A tyrosine on one helix of ribosomal RNA large subunit methyltransferase H, from Eubacteriales, is cradled by several side chains of an 89-residue minibinder. Beside it runs a hydrophobic strip bordered by charged residues. All structures and binding effects here are computed predictions and may be mistaken.

Target sequence: MRIEILCVGKMKDGYFKAAQKEYLKRLSAFGKVDVVEIPDAPIPDHASEKECIEILRKEGEKLLAGMKKDTYFILLDVKGKDMDSVEFSETIKSLMVSGQSHLTFAIGGSLGVSQEVRNKAHLRLSLSSMTFTHNMTRVILLEQVYRAFSIINNRTYHK

Starting binder: GSLSREELDEKYHARFLARMTRFFESFQKLSRNGGDSDGDPLEEFLDALVAMESMYHLMKKEGRDDFAEALAEMIRFAKSFLKRFRRRR

Modelled complex:
């Protein structure tokens, strides 16, 4: 199983980078996991609705272009499906059993994502009803993926 | 005995990740259940917040602004959530 985490925007220098590195190291025991940063656009002060739509359109094009064509696309969305760690692990396991070899998680920029990106997602996943910061979102997602694989491996061992 | 810089970094790193995990689990439990689950989700969330605040003060005392700034980010989020949670009640 290969996992790519596509993030609009950069993680700022600071401790969260070390947290990200730790979970990527732990995840390497389960498969190949990469974080890919997609350049965000600066948002003008007092940006018009039209300007925000254009920023979202451009970011969406880059997000979609960065995805492998045969990937299962999971979008982080506060209005998406709320799953506990067991449900999430069962979802990933079902994809593996069905022969899916590539997952893509996407984290939008500060304006969110375009409707086109939302429409293309195979699953919209909610980590929280309230938006975490970019740093928190990325690290929390990695921890949750690590937990899901840990649950999968414990269940595979149990007979 | 005293710990080397590397041993301190590893210790604080493990403590940070434990606080983050505890915070996120308690946050999800509180936001999903609103206090209707077994135990006391609000108390668990408040305990997680206190643990982050305690570590924040230790990191400031130790001159570890790297950990302190990351904890502050999580603490600000937690406090913002509590304001919204209390207004809905």
């Amino acid at each position: 199983m290969r996992i790519e985490i596509l993030c609009v925007g950069k993680m700022k220098d600071g401790y969260f980078k070390a947290a990200q590195k730790e979970y990527l190291k732990r995840l390497s025991a389960f498969g190949k996991v990469d974080v890919v940063e997609i350049p965000d656009a600066p948002i003008p002060d007092h940006a018009s609705e039209k300007e925000c739509i254009e920023i979202l359109r451009k970011e969406g094009e880059k997000l979609l272009a960065g995805m492998k064509k045969d990937t299962y696309f999971i979008l982080l969305d506060v209005k998406g499906k709320d799953m506990d760690s067991v449900e999430f692990s069962e979802t990933i396991k079902s994809l593996m059993v069905s022969g899916q070899s590539h997952l893509t998680f996407a984290i939008g920029g500060s304006l969110g994502v375009s409707q086109e990106v939302r429409n293309k997602a195979h699953l919209r996943l909610s980590l929280s009803s309230m938006t975490f910061t970019h740093n928190m979102t990325r690290v929390i997602l990695l921890e949750q993926v690590y937990r899901a694989f840990s649950i999968i491996n414990n269940r595979t061992y149990h007979k | 005995g005293s710990l080397s810089r590397e041993e301190l970094d590893e210790k604080y790193h493990a403590r940070f990740l434990a606080r983050m995990t505890r915070f996120f689990e308690s946050f999800q439990k509180l936001s999903r259940n609103g206090g209707d689950s077994d135990g006391d989700p609000l108390e668990e969330f408040l305990d997680a917040l206190v643990a982050m605040e305690s570590m924040y003060h230790l990191m400031k005392k130790e001159g570890r602004d790297d950990f302190a700034e990351a904890l502050a980010e999580m603490i600000r989020f937690a406090k913002s959530f509590l304001k919204r949670f209390r207004r809905r009640r």

The binder's first and third helices cover this site, with its H13, F16, F67 and A70 surrounding that tyrosine, target Y15. Each mutant is made from the working design, the best so far, and compared with it. Mutated residues are always the binder's, and the partners they touch are the target's.

We begin with L17→M + Q28→R + K83→A. L17 rests on target A19, E22 and Y23, Q28 grazes M83, L127 and Q144, and K83 has no regular partner. The mutant is expected to reduce affinity sharply. R28 gains a salt bridge to target D82, but M17 loses E22, perhaps because flexible methionine fits less snugly than branched leucine.

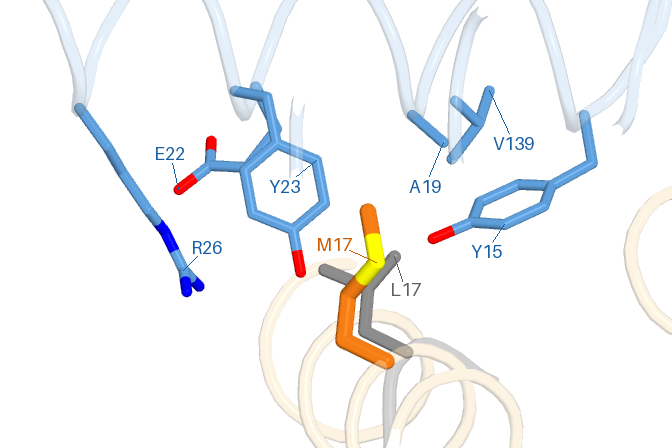
L17→M near target A19, E22 and Y23, with the old side chain gray, the new one orange and target residues blue. Throughout, dashed lines are the polar contacts of just the one model drawn; the text follows the consensus of the predictions, so the two can differ.

Next comes F16→I + L17→M, which also replaces a ring lying against target Y15 and F16. A large drop in affinity is predicted. I16 retains only Y15, M17 leaves A19, and binder H13 loses its hydrogen bond to Y15. The two mutations probably disturb the packing around the tyrosine.

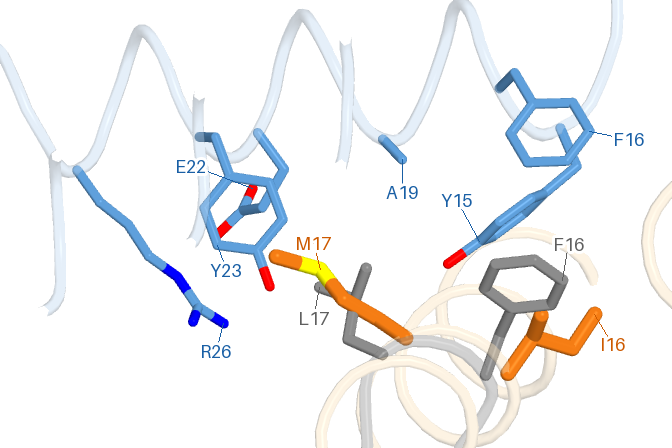
F16→I and L17→M with target Y15, F16, E22 and Y23.

In H13→Q + A70→Q, the histidine hydrogen-bonds to target Y15 and touches E22, while the alanine sits against Y15 and F16. Affinity is expected to fall steeply. The complex cannot be modelled reliably, so crowding by the longer Q70 is only a guess.

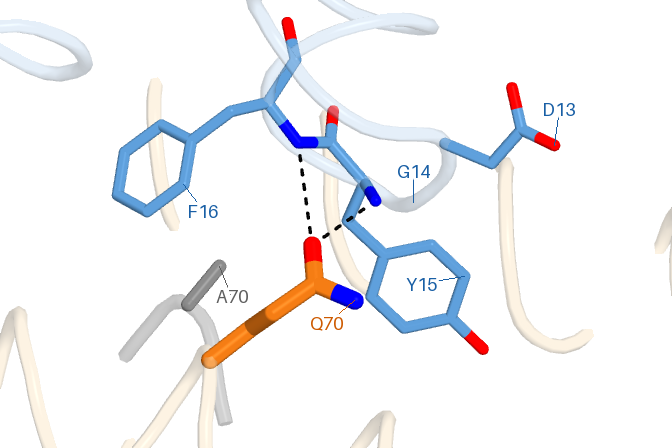
A70→Q beside target Y15 and F16.

F16→M + R32→Y + A70→P alters two neighbors of the tyrosine and an arginine that pairs with target D82, touches D84 and hydrogen-bonds to the M83 backbone. This is expected to reduce affinity greatly. Y32 only skims the aspartates, and M16 misses target F16. P70 keeps its contacts, though proline may strain the helix.

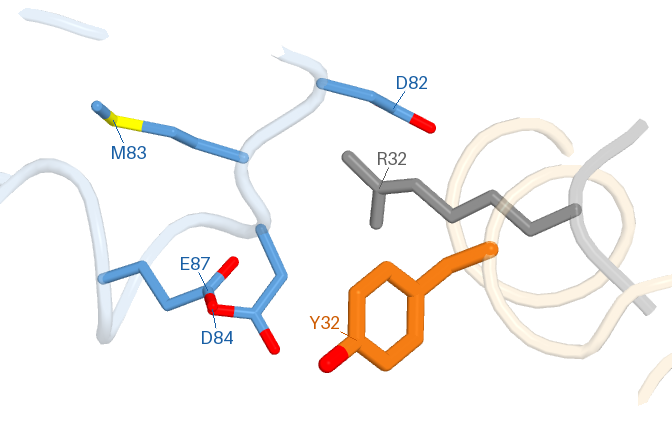
R32→Y near target D82, M83 and D84.

E25→A + R32→A trims two charged side chains, the partners of target R147 and D82 respectively. Predicted affinity is much lower. Neither alanine holds on to the target, suggesting that at least one of these salt bridges matters.

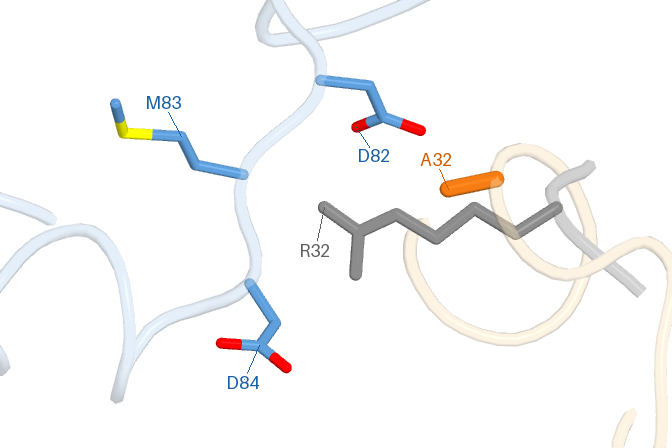
R32→A with target D82, M83 and D84.

Now consider F24→Y + Q28→R + E44→A. F24 nestles among target L127, F132, I140 and Q144, Q28 makes only glancing contact, and E44 has no partner. Affinity is expected to stay about the same, and the working design stands. Y24 adds a hydrogen bond to the target L127 backbone and R28 pairs with D82. Losses elsewhere may offset these, as binder L17 slips off target A19 and E22.

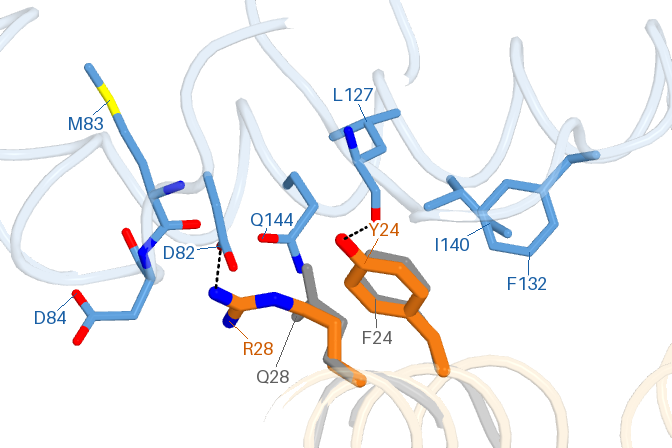
F24→Y and Q28→R among target D82, L127, F132 and Q144.

Q28→R + S31→E combines the same arginine with a mutation at a serine that has no lasting target contact. The pair is expected to enhance affinity and enters the working design. R28 bridges to target D82 and hydrogen-bonds to the L127 backbone, while E31 hydrogen-bonds to S128 and S129. The longer side chains seem to reach polar loop groups that the old ones left unused. Earlier R28 mutants brought no gain, which points toward E31 without isolating it.

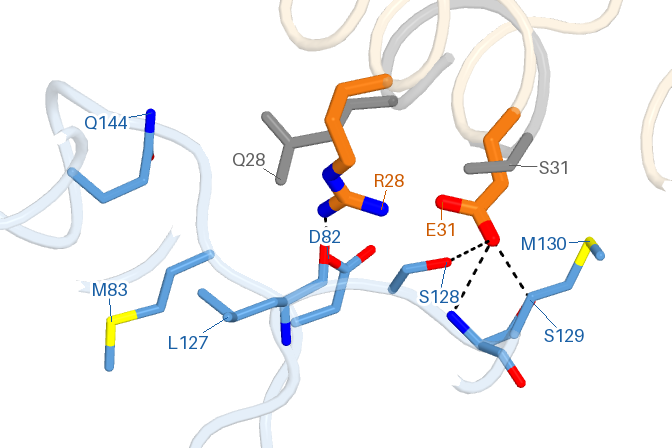
Q28→R and S31→E with target D82, L127, S128 and S129.

On this background we try A14→L + F24→Y + E25→D. A14 has no partner, F24 touches target F132, I140 and Q144, and E25 pairs with R147. This mutant is expected to enhance affinity, and all three mutations are carried forward. The shorter D25 engages both target R147 and K159, Y24 bonds to the L127 backbone while keeping its ring contacts, and L14 brushes R26. Better charge pairing and a well-placed hydroxyl may both contribute.

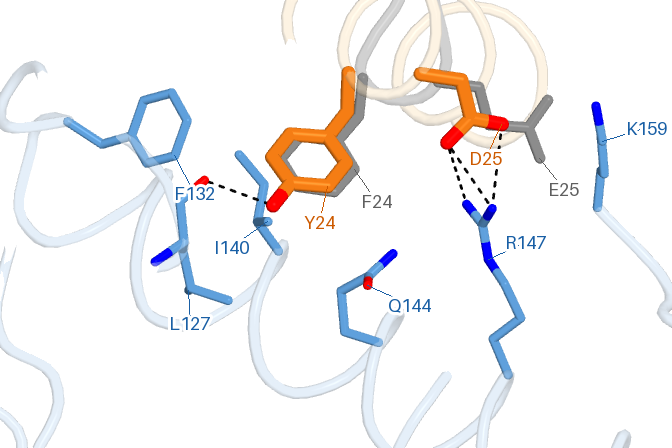
F24→Y and E25→D with target L127, F132, R147 and K159.

F16→I + M20→L + L42→I changes the ring beside target Y15 and F16, a methionine spanning Y23, V139 and E143, and a leucine off the interface. The expected effect is reduced affinity. I16 again misses target F16, and L20 touches only V139, so both probably lack the necessary reach.

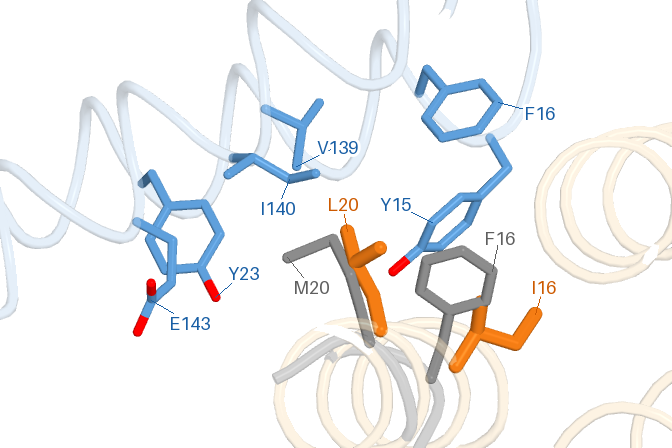
F16→I and M20→L near target Y15, F16, Y23 and V139.

In L14→V + R32→F + R84→K, the old residues graze target R26, grip the D82–D84 loop and lie on M130, respectively. Affinity is predicted to decline. V14 loses contact and K84 stays on M130. F32 touches D82 but offers it no positive charge, a likely cost in this acidic patch.

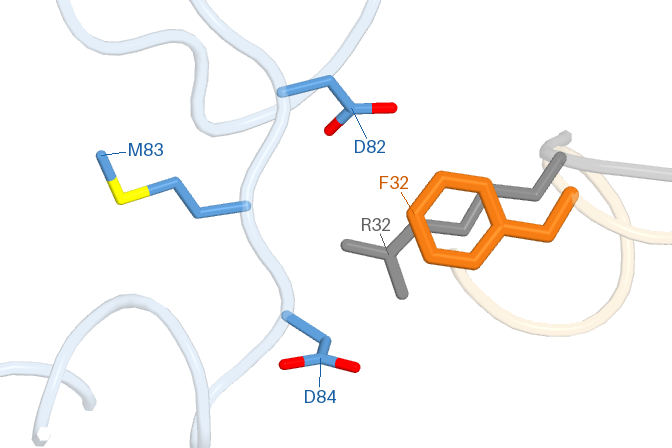
R32→F beside target D82, M83 and D84.

F16→I + A70→G shrinks two side chains that both touch target Y15 and F16. The combination is expected to reduce affinity. I16 keeps only Y15, G70 scarcely meets either ring, and binder H13 lets go of the tyrosine. The cradle probably loosens, and glycine may also destabilize the helix.

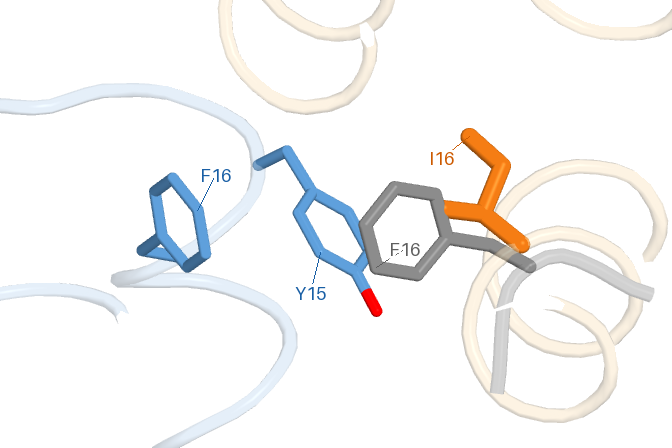
F16→I with target Y15 and F16.

M20→L + F23→L replaces the methionine across target Y23, V139 and E143 and a ring that now just brushes M136. Weaker binding is expected. L20 again keeps only V139 and L23 has no stable contact, consistent with position 20 needing a long side chain.

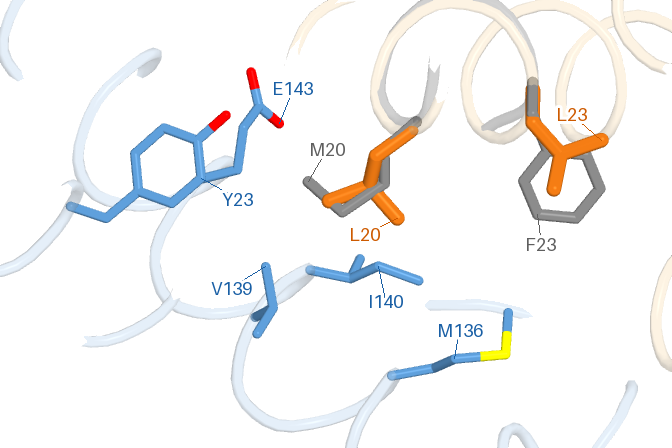
M20→L and F23→L near target Y23, M136, V139 and E143.

D25→Y + E73→L swaps out two acids: D25 pairs with target R147 and K159, and E73 hydrogen-bonds to T133 while touching F16 and M136. Affinity is expected to suffer badly. Y25 finds hydrogen bonds to target E143 and Q144, but these apparently cannot make up for the lost salt bridges and for L73's inability to bond to T133.

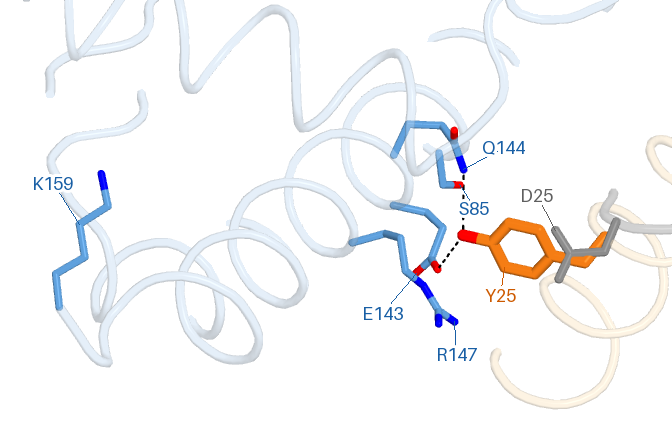
D25→Y among target E143, Q144, R147 and K159.

F16→I + M20→H + F67→N mutates two rings that flank target Y15, along with the methionine over Y23, V139 and E143. This mutant is expected to reduce affinity. H20 hydrogen-bonds to Y15 but abandons Y23 and E143, while I16 misses target F16 and N67 hardly reaches Y15. One new polar bond seems a poor trade for that packing.

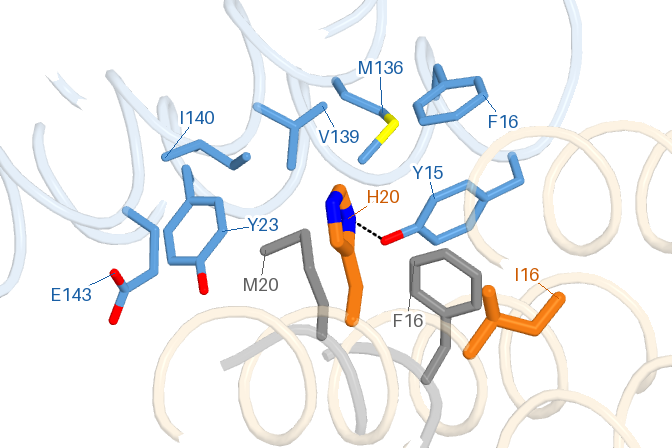
F16→I and M20→H with target Y15, F16, M136 and V139.

With D25→N + F67→L + F77→Y, the residues replaced are the partner of target R147 and K159, a ring on Y15, and a ring among M130, F132 and M136. The prediction is a major loss of affinity. L67 still touches Y15, and Y77 adds a bond to the M130 backbone. N25, similar in size to aspartate but neutral, loses its salt bridges, making charge the leading suspect.

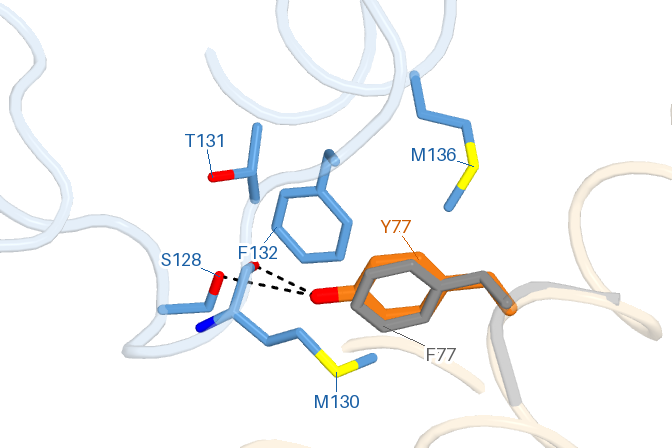
F77→Y among target M130, T131, F132 and M136.

D25→T + E73→R revisits the acids facing target R147 and K159 and target T133. It is expected to reduce affinity severely. T25 hydrogen-bonds to R147, and R73 leaves T133 for target D13 and Y15. These new bonds apparently do not replace what the carboxylates supplied.

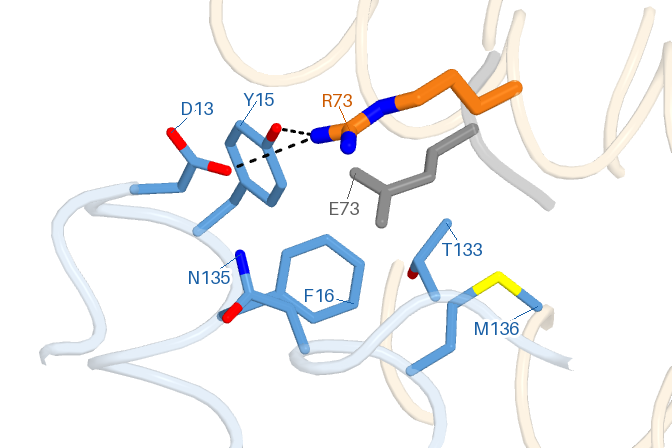
E73→R near target D13, Y15, F16 and T133.

F16→D + F81→N puts polar groups in place of rings that touch target Y15 and F16, and target M130. Much weaker binding is predicted. D16 bonds to Y15 through its backbone but loses target F16, and N81 nearly leaves M130. Small polar side chains probably cover these greasy surfaces poorly.

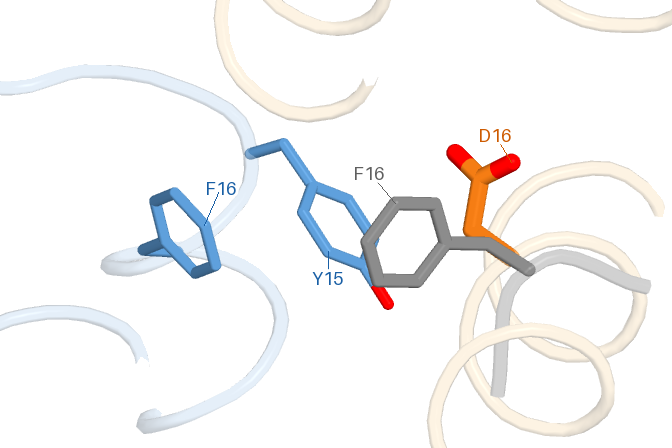
F16→D beside target Y15 and F16.

In H13→E + L17→F + F77→L, H13 hydrogen-bonds to target Y15 and E22, L17 touches A19, E22 and Y23, and F77 meets M130, F132 and M136. Expected affinity falls a long way. L77 keeps its partners, but E13 touches only A18 and F17 shifts to A18 and A19. Target E22 may repel the new acid, and the ring may not fit leucine's niche.

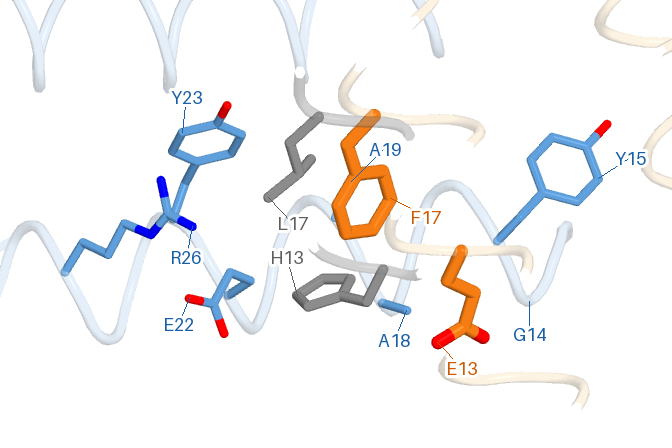
H13→E and L17→F with target Y15, A18, A19 and E22.

The best design overall carries A14→L + F24→Y + E25→D + Q28→R + S31→E. It has a confidently modelled interface and is expected to enhance affinity greatly over the start.

Final binder: GSLSREELDEKYHLRFLARMTRFYDSFRKLERNGGDSDGDPLEEFLDALVAMESMYHLMKKEGRDDFAEALAEMIRFAKSFLKRFRRRR

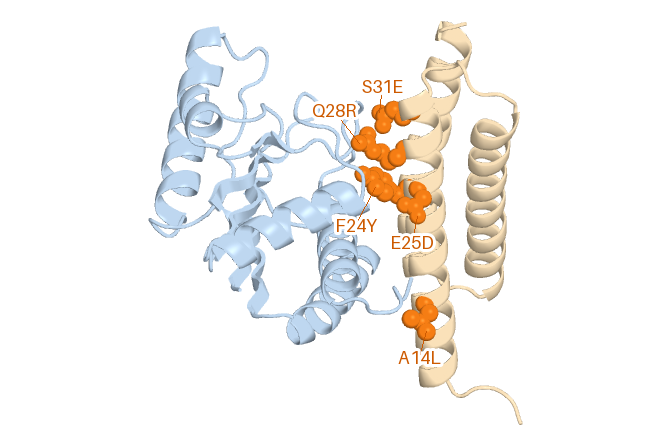
The final complex, with the target pale blue, the binder pale orange and side chains that differ from the start as orange spheres.

The predictions favor preserving the hydrophobic center and adding polar contacts at its edge, although no mutation was tested alone. Around target Y15, they favor a binder with histidine at 13, phenylalanine at 16 and 67, and a small alanine at 70. Binder L17 and the long M20 cover target Y23, while Y24, F27, F77 and F81 line the stretch from target L127 to I140, with Y24 also bonding to the backbone.

At the edge, the favored binder offers aspartate at 25 for target R147 and K159, arginines at 28 and 32 for D82, and glutamates at 31 and 73 for S129 and T133. The predictions argue against giving up these charges, shortening residue 20, or replacing the side chains around the tyrosine, even in exchange for a new hydrogen bond.